Designing a minibinder against an anti-sigma factor antagonist

The target was an anti-sigma factor antagonist from a Planctomycetota bacterium, possibly a single domain of the protein.

Target sequence: MAELFRTQPVEGSHERYELSLSGRIYADSAPALKEHLIGLADKGLKQLLVDGSELEQIDSSGLNVFVHLLKKIRPEGGKIVFYGLNDNIRRVFSITKLETVMGVEADRAAAAGSLGS

Starting binder sequence: PPALREAVRKFMDFLERWLAAPEEETSAEDYRLVNRLNRRAFEALDRYRAEEAEAYRRNGRPPQ

The two are predicted to dock like this:
Amino acid sequence: MAELFRTQPVEGSHERYELSLSGRIYADSAPALKEHLIGLADKGLKQLLVDGSELEQIDSSGLNVFVHLLKKIRPEGGKIVFYGLNDNIRRVFSITKLETVMGVEADRAAAAGSLGS
Amino acid sequence: PPALREAVRKFMDFLERWLAAPEEETSAEDYRLVNRLNRRAFEALDRYRAEEAEAYRRNGRPPQ
Repeated sequence: MAELFRTQPVEGSHERYELSLSGRIYADSAPALKEHLIGLADKGLKQLLVDGSELEQIDSSGLNVFVHLLKKIRPEGGKIVFYGLNDNIRRVFSITKLETVMGVEADRAAAAGSLGS
Repeated sequence: PPALREAVRKFMDFLERWLAAPEEETSAEDYRLVNRLNRRAFEALDRYRAEEAEAYRRNGRPPQ
């Protein structure tokens, strides 16, 4: 079975996680991703670093997962930052203006830096 | 395109207010609204991209 997403804590932190996405995140996979990430937020996730380097496509159902997560973590100073997005997906973030509420950076180092040390 | 700009404007106007609002001032209906506004913005984007691809095929111009 193809793995569409995987999460790992960053260097033992319970507040910062890295999410790796692959393939296509649509309505059929979005509920499972949402349940997983909201569960992490309930356990203290505040910062999400999203590796999109293997992400091929995402639609509004997939994007709403991150919008809902952001609503939940923003009161605690939480942030979501994507990196490695292909041109197609970067254009989606730019045109929809989602890059104004979530970070979009070129690589992991820039994304991690934007979350704050 | 005007339809895309309008859909994005409606989505972002609500999203920014919703993200800034305290949790006790938000509802399940707000979650449904943000989902709907995002979907409409995404649908307008998909339509725009399809029109660009068709124009490219017809006129030989690359998408912008």

All structures and effects on binding described here were computed by a model rather than measured.

1. The mutant L15F, A21V, Y31L, N38V ranked far lower than the starting design. In the starting complex, binder L15 in helix 1 rested on target V101, and the backbone of loop residue A21 hydrogen-bonded to target K71. In helix 2, Y31 lay against target H68, while N38 hydrogen-bonded to target N64 and the backbone of S60. Valine cannot make those side-chain bonds, but the mutant had no reliable placement on the target, so the drop could not be traced to one substitution.

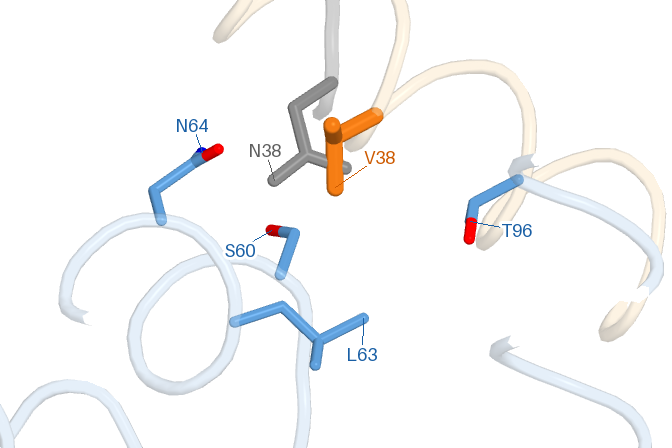
Binder N38V near target S60, L63, N64 and T96, with the old side chain gray, the new one orange and target residues blue, as in all close-ups. Here and below, any dashes link polar atoms that lie close in one sampled model; the text goes by what most predictions agree on, which may be fewer bonds.

2. With L4Y and E52H, the ranking was essentially unchanged, and the starting design was retained. Tyrosine, near the beginning of helix 1, leaned on target I95 as leucine had. In helix 2, E52 had only grazed target R91, and histidine made no lasting contact. Position 4 appeared to have room for a ring without profiting from it.

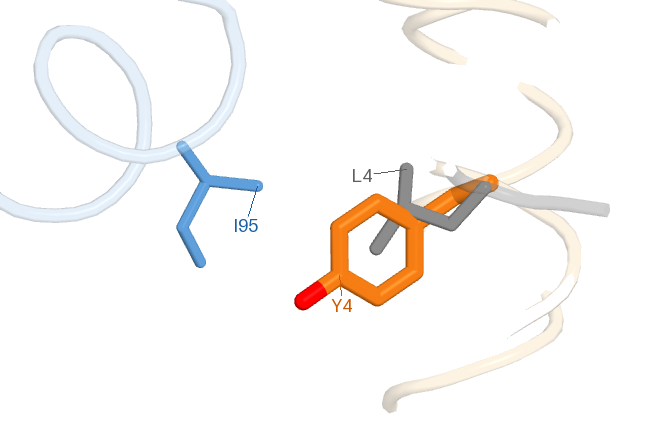
Binder L4Y beside target I95.

3. R49I, in helix 2, ranked level with the starting design and was not kept. The arginine had only brushed target N88 and V92, and the shorter isoleucine had no steady partner. Exchanging a charge for a hydrophobic group probably mattered little at the edge of the interface.

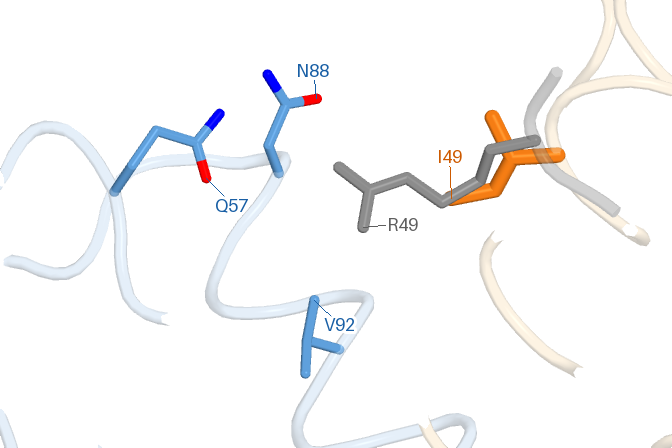
Binder R49I with target Q57, N88 and V92.

4. W18F ranked higher than the starting design and became the best design so far. Near the end of helix 1, tryptophan had packed on target V67, H68 and K71. Phenylalanine gave up H68 but kept the other contacts, including the backbone hydrogen bond to K71. Binder T26 also gained a hydrogen bond to that lysine, and Y31 came to rest against it. The smaller ring may have let its neighbors close around K71 while still covering the nonpolar V67.

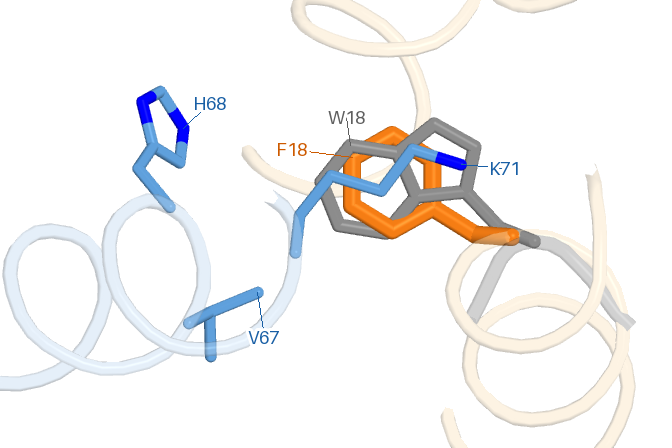
Binder W18F against target V67, H68 and K71.

5. Combining F18L, L19I, V34L and L45F gave a mutant that ranked far lower than the W18F design. Binder L18 held on to target K71 but no longer reached V67, and I19 traded target V101 for R74. In helix 2, L34 still met target V67, and F45 added R91 to its partners V92 and I95. Elsewhere, binder L15 left target V101, although M12 moved onto it, N35 stopped packing on target N64, and R49 lost a hydrogen bond it had made to target N88 in the W18F design. All the new side chains were hydrophobic, which suggested a problem of shape, though none was tested separately.

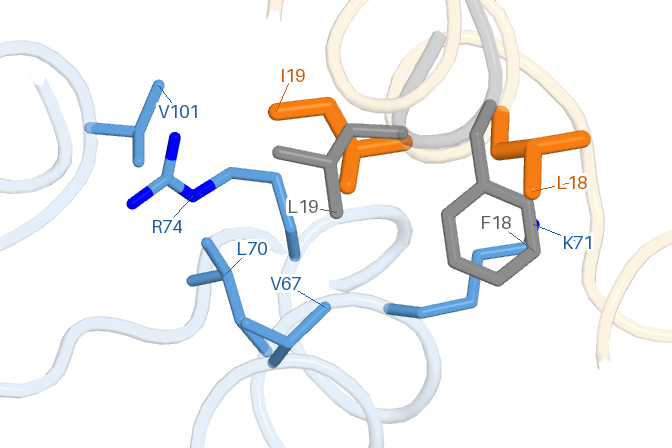
Binder L19I and F18L with target V67, L70, K71, R74 and V101.

6. F18I alone ranked lower than the best design so far. The backbone hydrogen bond to target K71 survived, but the side chain packed on neither V67 nor K71. Binder L15 again lost target V101, and R49 its bond to target N88. Since leucine had also missed V67, the likely requirement at position 18 was the reach and flat face of an aromatic ring.

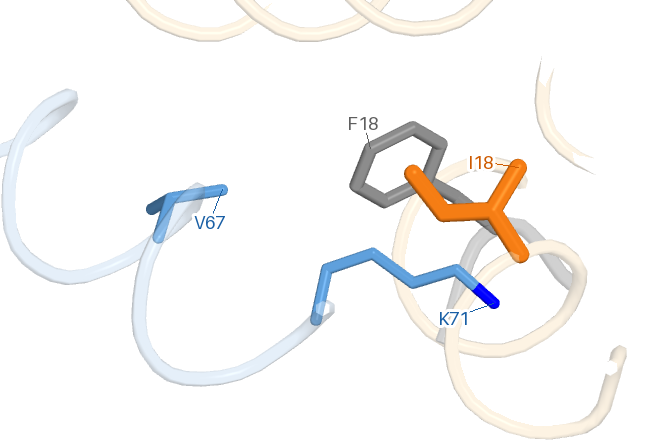
Binder F18I near target V67 and K71.

7. The pair P22V and Y48W ranked far lower, and the model could not settle on a pose. Binder P22, in the loop between the helices, had made only glancing contact with target K71, as had Y48 in helix 2 with target R91. Such light contacts did not explain the result. Proline restricts the backbone, so its removal may have loosened the loop, but the bulkier tryptophan could not be ruled out.

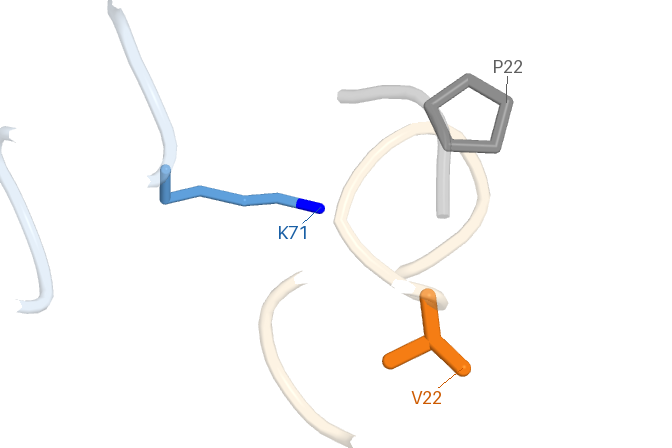
Binder P22V near target K71, with the mutant laid onto the earlier design's pose.

8. L4V, L15M, P22M and N38E together also ranked far lower, with no dependable pose. The substitutions shortened the binder side chain on target I95, put a more flexible one at the V101 contact and removed the loop proline. They also replaced the asparagine bonded to target S60 and N64 with a longer, charged residue. Any of these could have contributed.

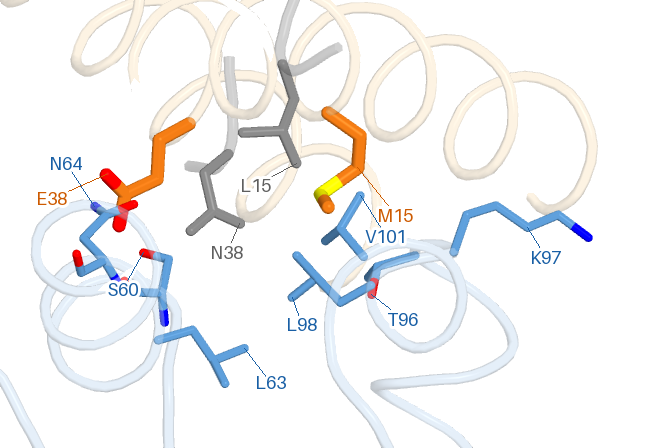
Binder N38E and L15M with target S60, L63, N64, K97, L98 and V101, the mutant laid onto the earlier design's pose.

9. A mutant carrying L4A, V8L, E23R and F42L ranked far lower than the best design so far. Binder A4 lost target I95, while L8 picked it up, keeping T96 but leaving K97. In the loop, R23 merely skimmed target K71, as the glutamate had. In helix 2, F42 had spanned target D59, S60, L63 and V92, whereas leucine reached only S60 and L63. Thinner packing around V92 and I95 was a plausible cause, though it could not be pinned on one substitution.

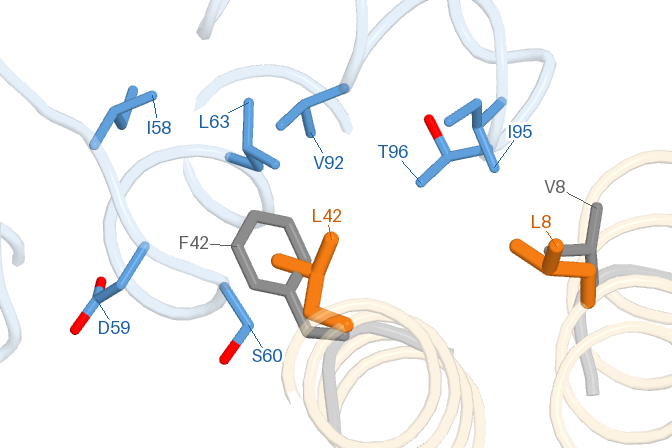
Binder F42L and V8L with target I58, D59, S60, L63, V92, I95 and T96.

10. Y48N with R49M left the ranking about where it was, and neither was adopted. In the W18F design, binder R49 hydrogen-bonded to the side chain and backbone of target N88 but sat close to the like charge of R91. Methionine removed both the bonds and the repulsion, which may have offset each other. Position 48 remained in faint contact with target R91.

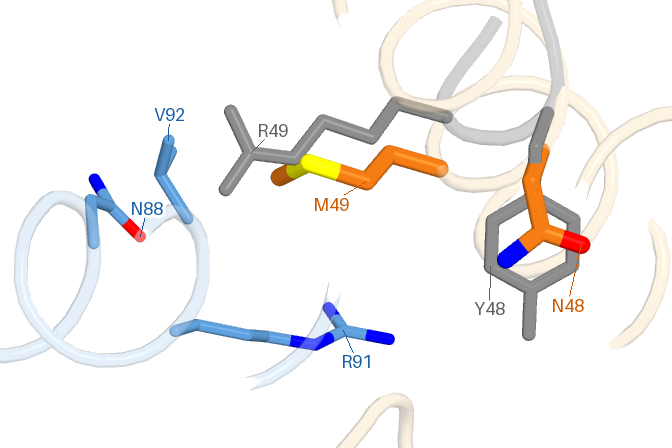
Binder R49M and Y48N with target N88, R91 and V92.

11. The substitutions F11L, M12Y, V34F and N35D produced a lower-ranking mutant. In helix 1, binder F11 had packed on target L98, but leucine only grazed T96, while Y12 stayed on K97. In helix 2, F34 touched target N64 as well as V67, and D35 added a hydrogen bond to N64 while keeping the one to H68. Binder N38 stopped packing on target N64, R49 moved away from target R91, and E52 lost a salt bridge to that arginine. Loss of the L98 contact or crowding by the new ring at 34 may have outweighed the added bond.

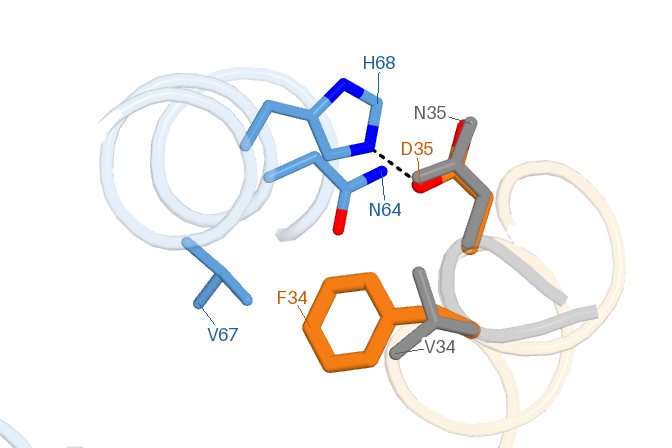
Binder V34F and N35D with target N64, V67 and H68.

12. N38D, L45E, R49H and E52Q, all in helix 2, ranked lower as a set. Binder D38 still packed on target N64 but made no hydrogen bonds to it or to S60. E45 formed a salt bridge with target R91 and kept I95, at the expense of V92. H49 lay on target R91 without bonding to N88, and Q52 lost its salt bridge. The new ion pair thus largely replaced an old one, while bringing charge to a hydrophobic patch.

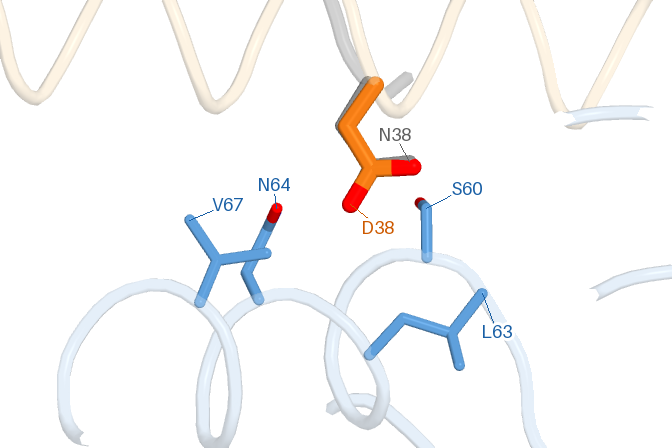
Binder N38D with target S60, L63, N64 and V67.

13. F11H plus Y31D ranked far lower and yielded no convincing complex. Binder F11 had covered target L98, and Y31 had lain against target H68 and the stalk of K71. Histidine is more polar than phenylalanine, and aspartate is short and charged, so both substitutions probably removed useful nonpolar surface.

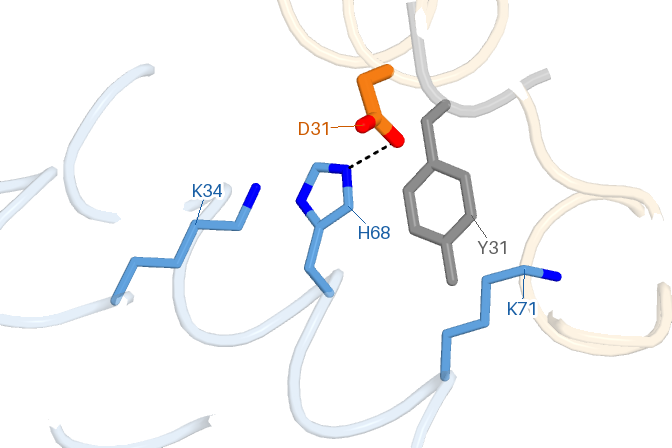
Binder Y31D with target K34, H68 and K71.

14. On its own, N38D ranked lower than the best design so far. Aspartate packed on target S60 and N64 but lost the hydrogen bonds to both. It resembles asparagine in size, yet cannot donate a hydrogen bond and is costly to shield from water. A poorly compensated charge was the likely penalty, and it may also have contributed in mutant 12.

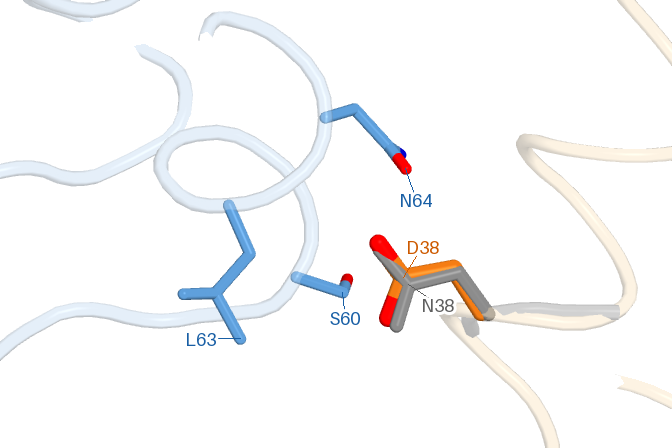
Binder N38D with target S60, L63 and N64.

15. F18W with F42K ranked far lower, and no pose could be trusted. The first substitution restored the starting tryptophan, which had ranked below phenylalanine but had allowed a defined complex. That made F42K the stronger suspect. It put a charge where the binder's ring had covered target L63 and V92, and the nearby target D59 apparently offered too little compensation.

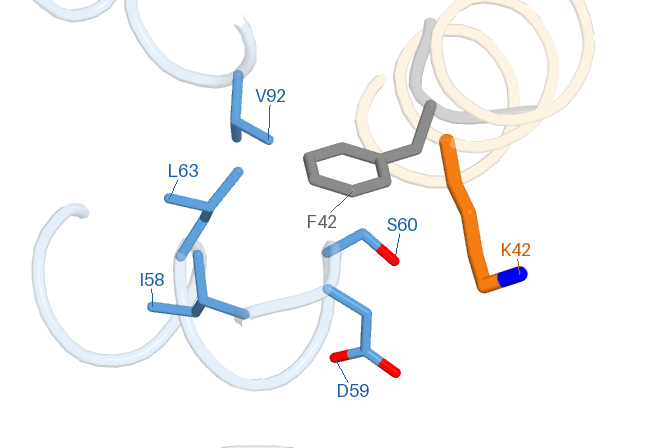
Binder F42K with target I58, D59, S60, L63 and V92.

16. The mutant V8A, L15F, R39Q, Y48F ranked far lower, again without a reliable pose. Binder V8 had packed on target T96 and K97, and L15 on V101, whereas R39 and Y48 had scarcely met target S60 and R91, respectively. The helix 1 substitutions therefore seemed likelier causes, one removing bulk and the other adding it. Every mutant that replaced L15 had lost its pose, though always with other changes present.

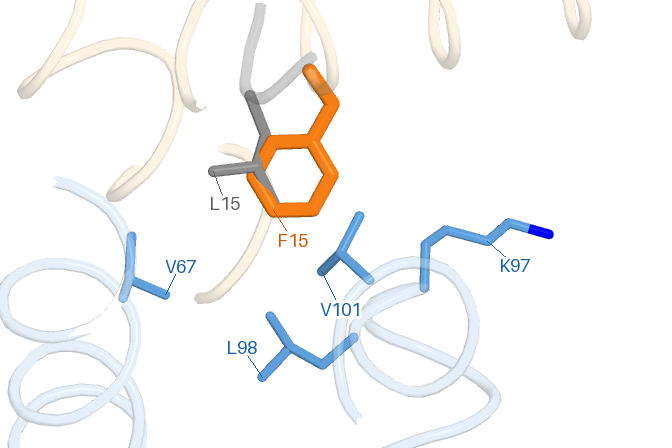
Binder L15F with target V67, K97, L98 and V101.

17. Introducing E23Q, N35Y, F42W and R49I lowered the ranking. Binder Q23 gained packing on target K71 and a hydrogen bond to its backbone, and Y35 preserved the contacts with target N64 and H68. W42 added target I58 to the partners of phenylalanine, while I49 lost the bonds to target N88. Losing those bonds had made little difference in mutant 10, so the contacts did not readily explain the decline. The larger rings may have fitted less comfortably.

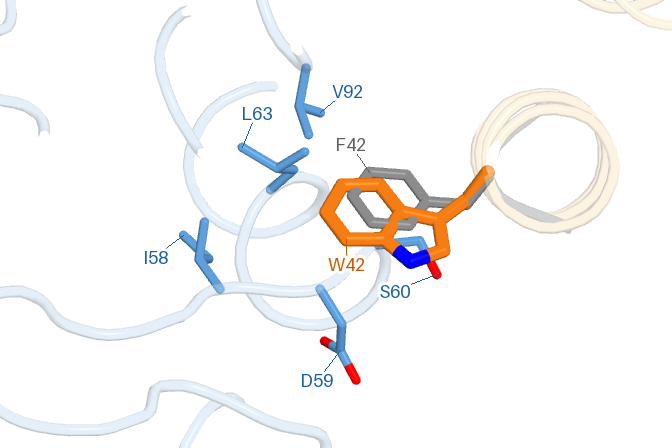
Binder F42W with target I58, D59, S60, L63 and V92.

18. N35D with N38L ranked higher than the W18F design and replaced it as the best design so far. Binder D35 packed on target N64 and hydrogen-bonded to H68, just as asparagine had. L38 gave up the hydrogen bonds to target S60 and N64 but packed on both and reached L63. The visible change was thus at 38, although neither substitution was tested alone. Read alongside N38D, this suggested a sheltered site where nonpolar packing could stand in for hydrogen bonds but a charge could not.

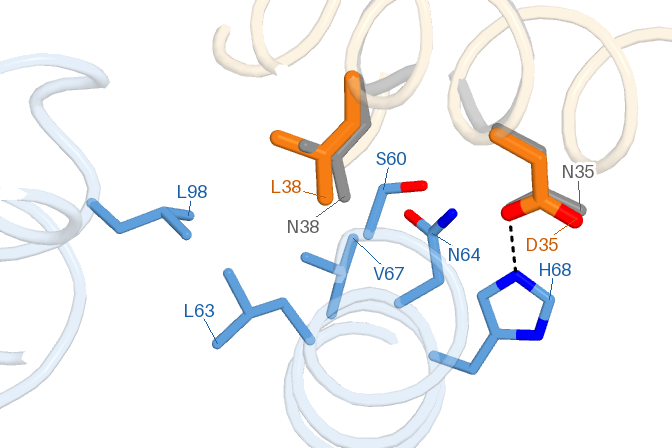
Binder N38L and N35D with target S60, L63, N64, V67, H68 and L98.

19. M12H, D13S, E16L and F42M together ranked higher than mutant 18, and all were kept. In helix 1, binder H12 stayed on target K97 and added a hydrogen bond to T100. S13, like the aspartate before it, had no steady partner, and L16 came into light contact with target V101. M42 retained target D59, S60, L63 and V92, perhaps because a long, flexible chain could follow that surface. Binder V8 also gained target I95, and L38 gained T96. The new bond and closer packing were plausible reasons, but no single substitution could be credited.

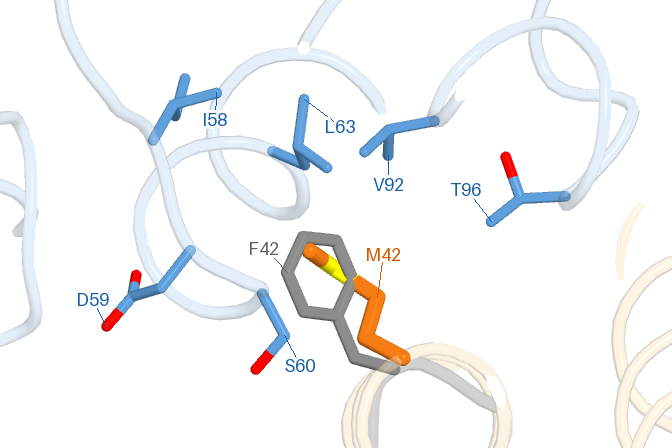
Binder F42M with target I58, D59, S60, L63, V92 and T96.

Mutant 19 was the best design overall. It carried M12H, D13S, E16L, W18F, N35D, N38L and F42M, ranked far higher than the starting design and had a confidently predicted interface.

Final binder sequence: PPALREAVRKFHSFLLRFLAAPEEETSAEDYRLVDRLLRRAMEALDRYRAEEAEAYRRNGRPPQ

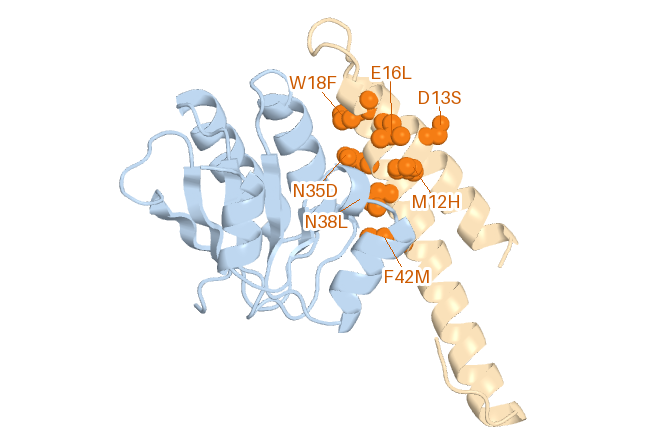
The final complex, with the target pale blue, the binder pale orange and side chains that differ from the start as orange spheres.

The predictions favored a two-helix binder with closely fitted, mostly nonpolar side chains over target L63, V67, V92, I95, L98 and V101. The clearest preference was for phenylalanine at binder position 18, against target V67 and K71, with binder A21, T26 and Y31 also engaging the lysine. In helix 2, the favored combination was leucine at 38 and methionine at 42 over target S60 and L63, flanked by V34 and L45. In helix 1, it retained L4, V8, F11, L15 and L19, though the evidence for these came from combined substitutions. Polar partners suited target N64 and H68, served by binder D35, and target T100, served by H12. Binder positions 48, 49 and 52, near target N88 and R91, offered little.

The predictions argued most directly against isoleucine at binder position 18 and aspartate at 38. Less certainly, they disfavored charge at 42 or 45, loss of the rings at 11 and 31, and replacement of L15 or the loop residue P22.